The target was a hemerythrin-like domain-containing protein from Nitrospira.

Target sequence: MAGLIQELKEHHVHLLSILQLAKLNGFATLETRELLRSARTTLLDHLRKEDLELYPVLRTAAAKNPAVKGTLDTFAADMADTSNLAIAFFKKCDQGGTDHDLSKEFGLLIAKLRSRIRREEELLYPLFEQLTAKPAA

Starting nanobody, numbered sequentially along the chain: QVQLVESGGGLVQAGGSLRLSCTASGRPFRINAVAWFRQAPGKEREFLATVFRYNGGPYYMDSVKGRFTISRDKGKNTVYLQMDSLKPEDTAVYYCTALVGADAENAYWGQGTQVTVSS

Modelled complex:
Amino acid sequence: MAGLIQELKEHHVHLLSILQLAKLNGFATLETRELLRSARTTLLDHLRKEDLELYPVLRTAAAKNPAVKGTLDTFAADMADTSNLAIAFFKKCDQGGTDHDLSKEFGLLIAKLRSRIRREEELLYPLFEQLTAKPAA
Amino acid sequence: QVQLVESGGGLVQAGGSLRLSCTASGRPFRINAVAWFRQAPGKEREFLATVFRYNGGPYYMDSVKGRFTISRDKGKNTVYLQMDSLKPEDTAVYYCTALVGADAENAYWGQGTQVTVSS
């Protein structure tokens, strides 16, 4: 329990590291496609872990606390858009595209991912830690 | 500032082996990944292998899988690339890079070390 937020933060850094290596190598190569498949797996495992371990706690708290609900609603509005953008990008990489087009779409994806990650780490994760803090024994 | 220094390059006959080192220096910093690239004259830079800090690695491109081994000394600031069964096509300048920081935005590069494989 005390390790969930740290693990989720490690997923974030790992995902961004894979994506940065893919950018450094360029998007037209088979090697980059392997890196991007690893990024896709990392993202999907991360999202599943949030769905199973993070959001149930937040949703339960939101039912009783308008401030928590407000915070959670803000993230819900953005979650599907970012996930859909990422899935579409990974699919386009598998189907092949010009390096120019993929690089432009990558820039848009990485900007949205960085923004979402920052908001999760600054707002959502501290809220979860506050809600799950154990009282003094 | 992170400074990376590659070493261990040189001239070797086909079928031979070399071990490259990438040593990071500077004040305490969080390295999230260390990767090896190479660039032969007239060709684009090619990613070869990486180790990640989290749940990570080693990960290899197919072109070098089975011949190259990347390793990281967790107690040291050094990453190695063991290169076996070298071919003339492996001739290139070899670079290490480190991705640092919480969002992995910054990539730092070494100066490169020349590997030359003679037939």

Every structure and outcome here was computed, with nothing measured in a lab.

## Round 1: Positions 35, 52 and 59

Changing the binder's alanine 35 to methionine, phenylalanine 52 to histidine and tyrosine 59 to lysine made predicted binding far worse. Phe52 had rested against the target's His14, Ser17, Ile18 and Leu21, while Tyr59 touched its Leu35 and hydrogen-bonded to its Glu34 backbone. The variant could not be placed reliably, and no single substitution could be blamed.

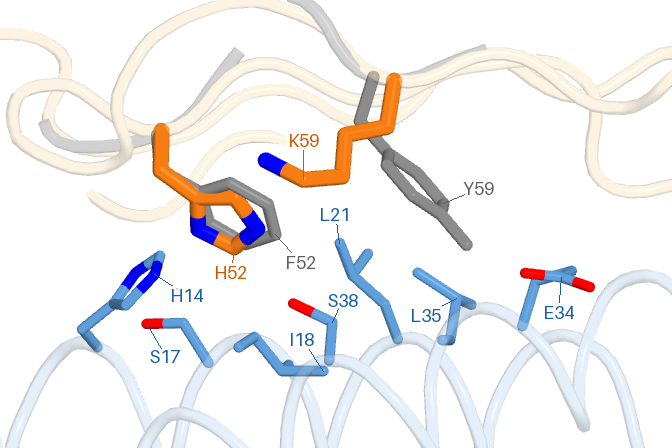
Histidine 52 and lysine 59 overlaid on the earlier pose near the target's His14, Leu21 and Leu35, with old side chains gray, new ones orange and target residues blue. Here and below, any dashes link polar atoms that lie close in one sampled model; the text follows the consensus of the predictions, so the two can differ.

## Round 2: Positions 33, 54 and 103

Against the working design, alanine 33 to proline, tyrosine 54 to tryptophan and aspartate 103 to proline likely lost heavily on binding. Tyr54 had hydrogen-bonded to the target's His11, and Asp103 had formed a salt bridge with its Arg114. No dependable complex emerged, perhaps because prolines restrict the shapes a loop can take.

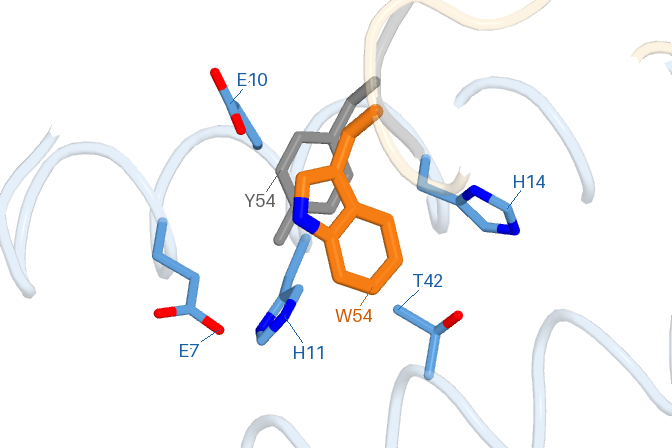
Tyrosine 54 to tryptophan, near the target's Glu10, His11 and His14.

## Round 3: Positions 32 and 33

The pairing of asparagine 32 to threonine with alanine 33 to phenylalanine sharply weakened the predicted interaction. These CDR1 residues had sat beside the target's Val13 and Ser17, respectively. The variant found no convincing fit, possibly for lack of room for the ring.

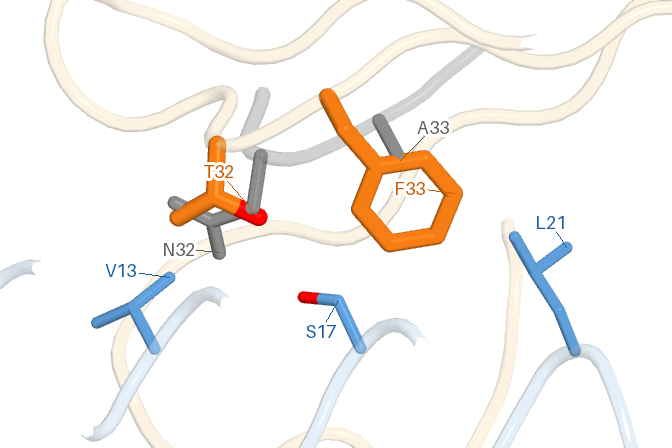
Asparagine 32 to threonine and alanine 33 to phenylalanine, near the target's Val13, Ser17 and Leu21.

## Round 4: Position 32

Next came asparagine 32 to tyrosine. Verdict: a predicted loss. Both side chains touched the target's Val13, but CDR3 gave up its salt bridge to the target's Arg114 and its contact with Leu16. New contacts with the target's Gln20, Leu24 and Glu34 apparently did not compensate.

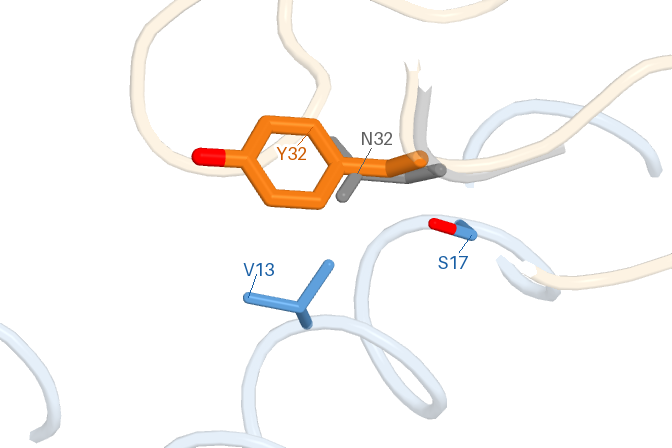
Asparagine 32 to tyrosine, near the target's Val13 and Ser17.

## Round 5: Position 99

With leucine 99 changed to histidine, the binder was expected to bind far worse. This CDR3 leucine had nestled against the target's Ser17, Gln20 and Leu21, and the variant's placement was uncertain. A polar ring probably suited that stretch of helix less than a greasy side chain did.

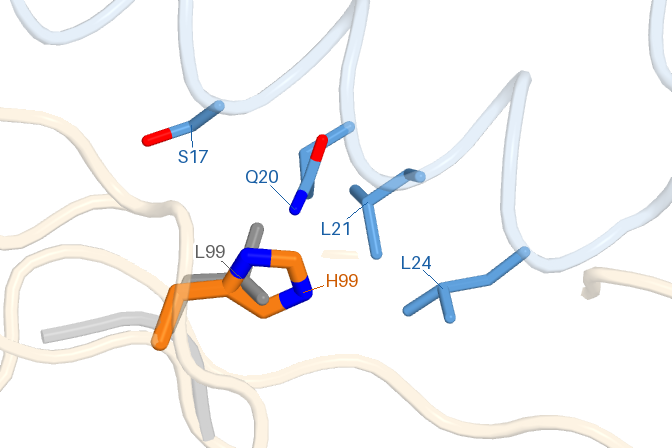
Leucine 99 to histidine, near the target's Ser17, Gln20, Leu21 and Leu24.

## Round 6: Position 57

Glycine 57 to arginine likely beat the working design on binding, and it was kept. Neither residue consistently touched the target, so direct contacts did not explain the gain. In the framework, Glu46 no longer sat near the target's similarly charged Glu31, though Asp62 now did, adding a backbone hydrogen bond.

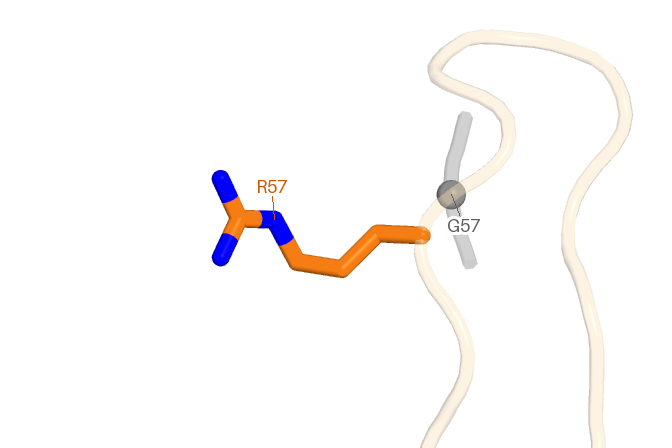
Glycine 57 to arginine, with no target residue close enough to draw.

## Round 7: Position 30

Substituting arginine 30 to leucine weakened the modelled interaction. In the updated working design, this CDR1 arginine formed a salt bridge with the target's Glu10. Uncharged leucine made no lasting contact, so the missing charge pair was a plausible cause.

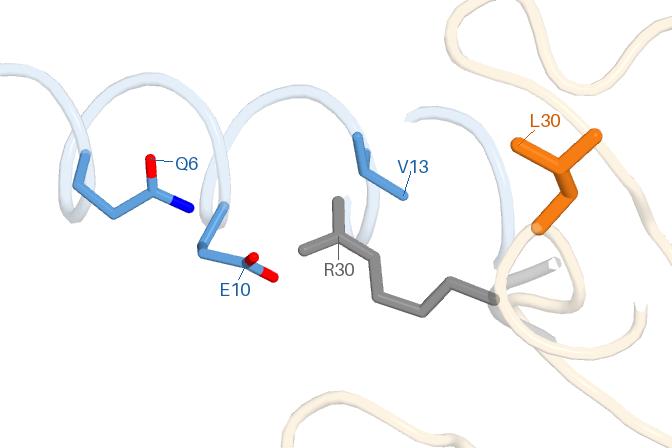
Arginine 30 to leucine, near the target's Gln6, Glu10 and Val13.

## Round 8: Positions 33, 52 and 103

This round combined alanine 33 to glutamate, phenylalanine 52 to tryptophan and aspartate 103 to leucine. Verdict: about neutral in the prediction, and not kept. The glutamate met the target's Ser17, the tryptophan retained His14, Ile18 and Leu21, and the leucine spread across Leu16, Arg114, Ile117 and Arg118. The added contact may have been offset by losing two salt bridges to the target's Glu10.

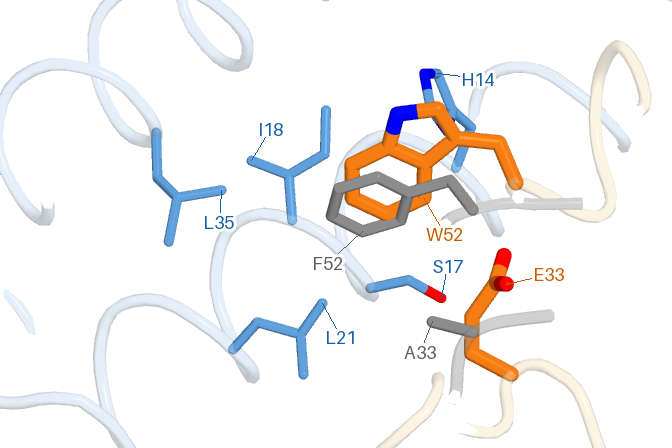
Phenylalanine 52 to tryptophan and alanine 33 to glutamate, near the target's His14, Ser17 and Leu21.

## Round 9: Positions 53, 54 and 104

Together, arginine 53 to glycine, tyrosine 54 to isoleucine and alanine 104 to isoleucine improved predicted binding, and all three were carried forward. Ile54 traded the target's His11 and His14 for Lys9 and Val13, while Ile104 lay against its Val13 and Leu16. The binder's Arg30 and Arg53 bridges to the target's Glu10 both disappeared. Better hydrophobic coverage may have outweighed them, though no substitution was tested alone.

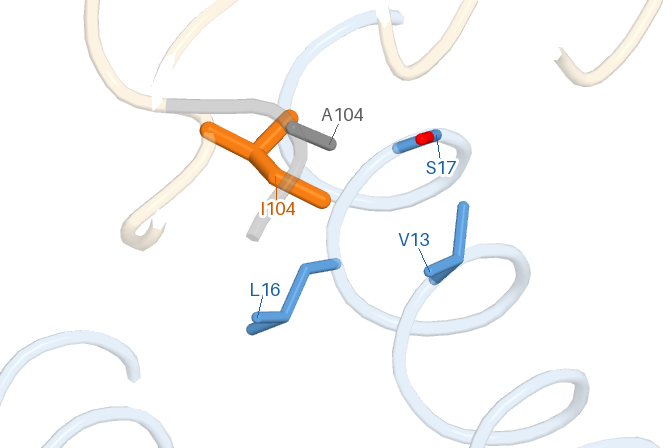
Alanine 104 to isoleucine, near the target's Val13, Leu16 and Ser17.

## Round 10: Position 102

Compared with the new working design, alanine 102 to methionine likely lost by a wide margin. The alanine had made no regular contact, whereas methionine reached the target's Leu16, Arg114 and Ile117. However, the binder's Ile104 left the target's Val13, and its Asp103 lost a salt bridge to the target's Arg118. The extra bulk seemed to disrupt a better CDR3 arrangement.

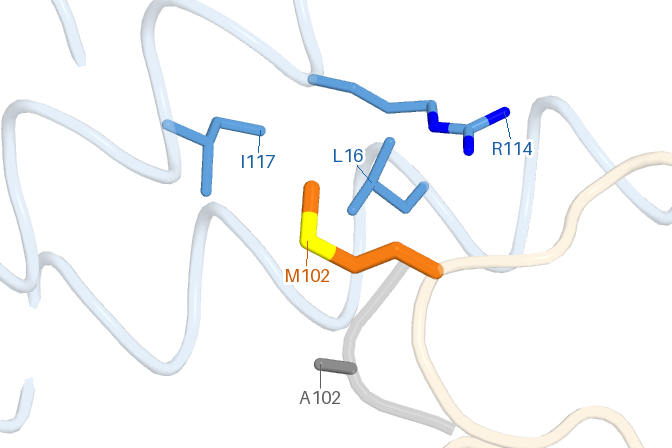
Alanine 102 to methionine near the target's Leu16, Arg114 and Ile117, with the old binder overlaid on the new pose.

## Round 11: Positions 33 and 35

The effect of alanine 33 to threonine plus alanine 35 to glycine was a weaker predicted interaction. Threonine gained a hydrogen bond to the target's Ser17, but glycine lacked the methyl group that had touched its Leu21. The binder's Ile54 also slipped off the target's Glu10 and Val13. One new polar bond apparently could not repay those losses.

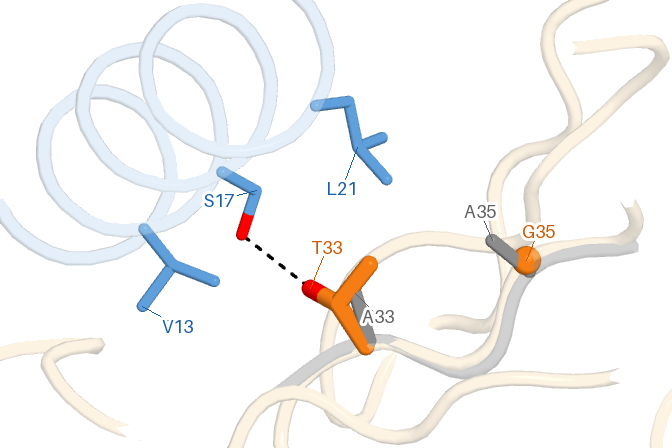
Alanine 33 to threonine and alanine 35 to glycine, near the target's Val13, Ser17 and Leu21.

## Round 12: Positions 59, 103 and 105

Next were tyrosine 59 to arginine, aspartate 103 to glycine and glutamate 105 to valine. Verdict: a large predicted loss. Arg59 hydrogen-bonded to the target's Ser38 but gave up the ring's contact with Leu35, and Gly103 could not pair with the target's Arg118. Val105 found the target's Leu16 and Gln20, but the whole binder shifted, blurring individual effects.

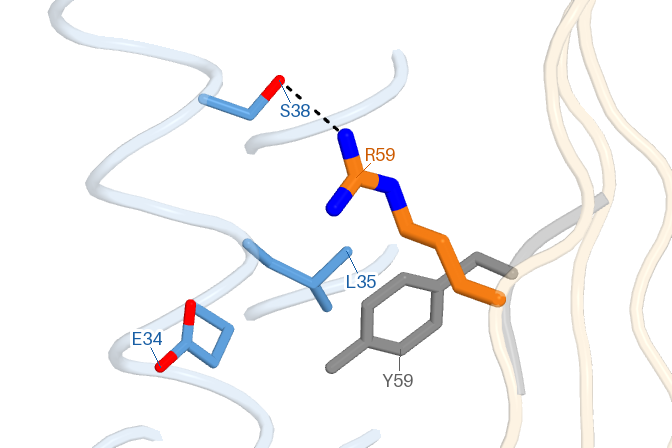
Tyrosine 59 to arginine near the target's Glu34, Leu35 and Ser38, with the old binder overlaid on the new pose.

## Round 13: Position 33

On its own, alanine 33 to phenylalanine made computed binding far worse. The alanine had only grazed the target's Ser17, and the variant yielded no trustworthy complex. This echoed round 3 and suggested a space too tight for a rigid ring, although flexible glutamate had been accommodated in round 8.

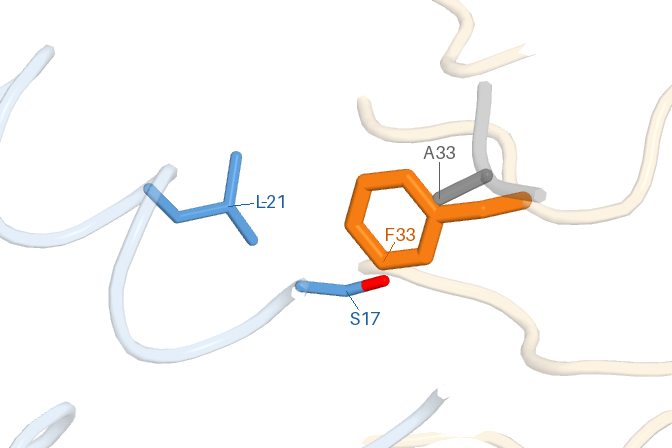
Alanine 33 to phenylalanine, near the target's Ser17 and Leu21.

## Round 14: Position 59

Tyrosine 59 to glycine likely fell far behind the working design on binding. Removing the ring that covered the target's Leu35 and Ser38 left no credible binding position. Variants with lysine or arginine here had also fared badly, albeit with other substitutions, suggesting that the aromatic surface mattered.

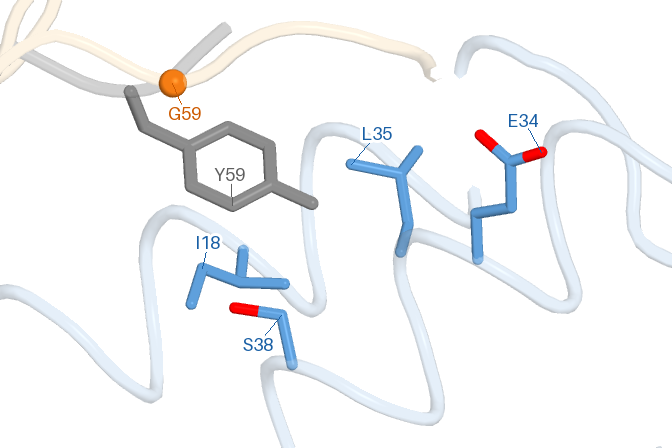
Tyrosine 59 to glycine, near the target's Ile18, Glu34, Leu35 and Ser38.

## Round 15: Positions 32, 54 and 104

Combining asparagine 32 to valine, isoleucine 54 to lysine and isoleucine 104 to lysine greatly weakened the predicted interaction. Val32 made only glancing contact, like the asparagine. Lys54 came away from the target, and Lys104 abandoned the target's Val13 and Leu16. Charged side chains were probably a poor match for that hydrophobic patch.

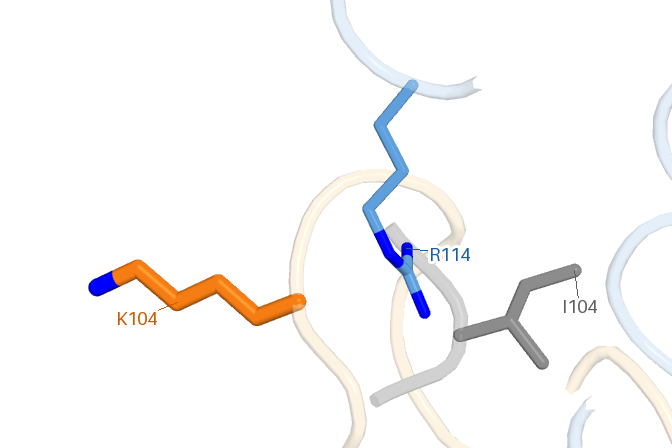
Isoleucine 104 to lysine near the target's Arg114, with the old binder overlaid on the new pose.

## Round 16: Positions 54 and 103

This round paired isoleucine 54 to tyrosine with aspartate 103 to tryptophan. Verdict: a predicted near tie, so neither was kept. Tyr54 retained contact with the target's Glu10 and Val13, while Trp103 replaced a salt bridge with broad contact across the target's Arg114, Ile117, Arg118 and Glu121. As in round 8, a large nonpolar residue seemed an acceptable substitute for the aspartate.

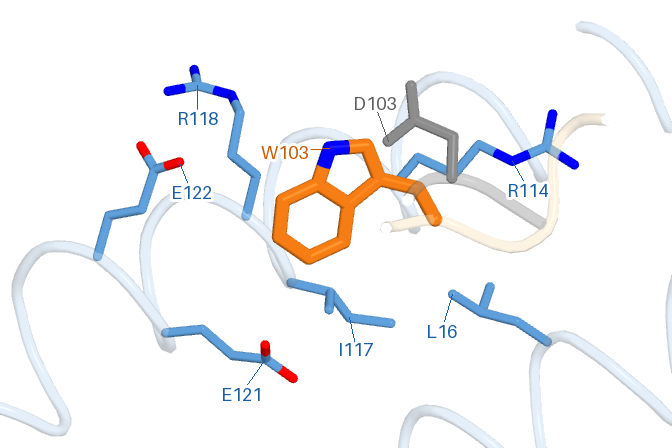
Aspartate 103 to tryptophan, near the target's Arg114, Ile117, Arg118 and Glu121.

## Round 17: Positions 32 and 52

With asparagine 32 changed to arginine and phenylalanine 52 to threonine, the binder was predicted to bind better, and both were kept. Arg32 lay against the target's Val13, which asparagine had only brushed. Thr52 gave up the target's Ile18 but hydrogen-bonded to its His14, and the binder's Ile54 gained a backbone hydrogen bond to the target's Glu10. Either substitution could have driven the gain.

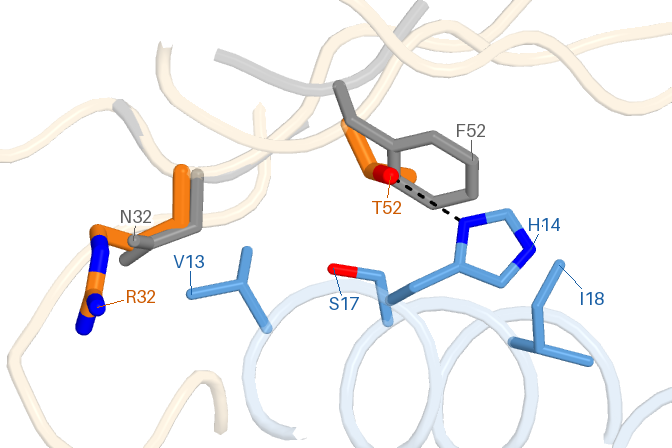
Phenylalanine 52 to threonine and asparagine 32 to arginine, near the target's Val13, His14, Ser17 and Ile18.

## What the predictions favor

The best design combined the substitutions from rounds 6, 9 and 17, and its predicted binding was far better than the starting nanobody's.

Final sequence: QVQLVESGGGLVQAGGSLRLSCTASGRPFRIRAVAWFRQAPGKEREFLATVTGINGRPYYMDSVKGRFTISRDKGKNTVYLQMDSLKPEDTAVYYCTALVGADIENAYWGQGTQVTVSS

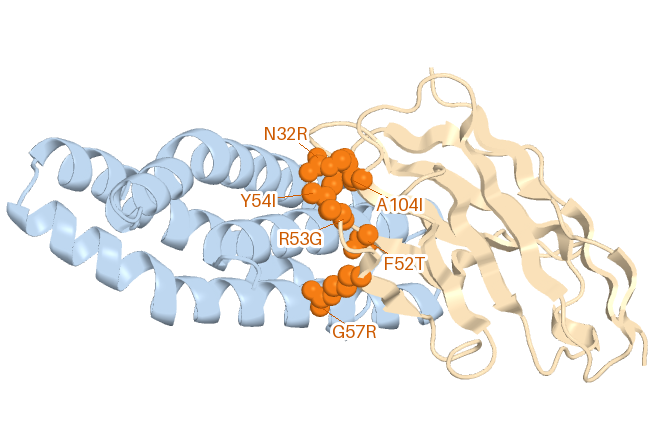
The final complex, with the target pale blue, the binder pale orange and the substituted side chains as orange spheres.

The predictions favored hydrophobic coverage of the target's helices. The binder's Leu99, Ala35, Phe37, Phe47 and Trp109 covered the area around the target's Leu21 and Leu24, Tyr59 covered its Leu35, and Ile104 met its Val13 and Leu16. Of these, Leu99 and Tyr59 had the clearest support, since replacing either alone caused a large predicted loss.

Around that core, the favored design offered the target's His14 a small hydrogen-bonding partner at binder position 52, and its Val13 a long arginine at 32. The target's Arg114 and Arg118 accepted either aspartate or a large nonpolar residue at binder position 103. Arginine at 57 also helped, for unclear reasons.

The predictions argued against aromatic rings at binder positions 32 and 33, methionine at 102 and histidine at 99. With less certainty, they disfavored lysines at 54 and 104 and proline or glycine at 103. Above all, they favored preserving the existing fit over simply adding contacts.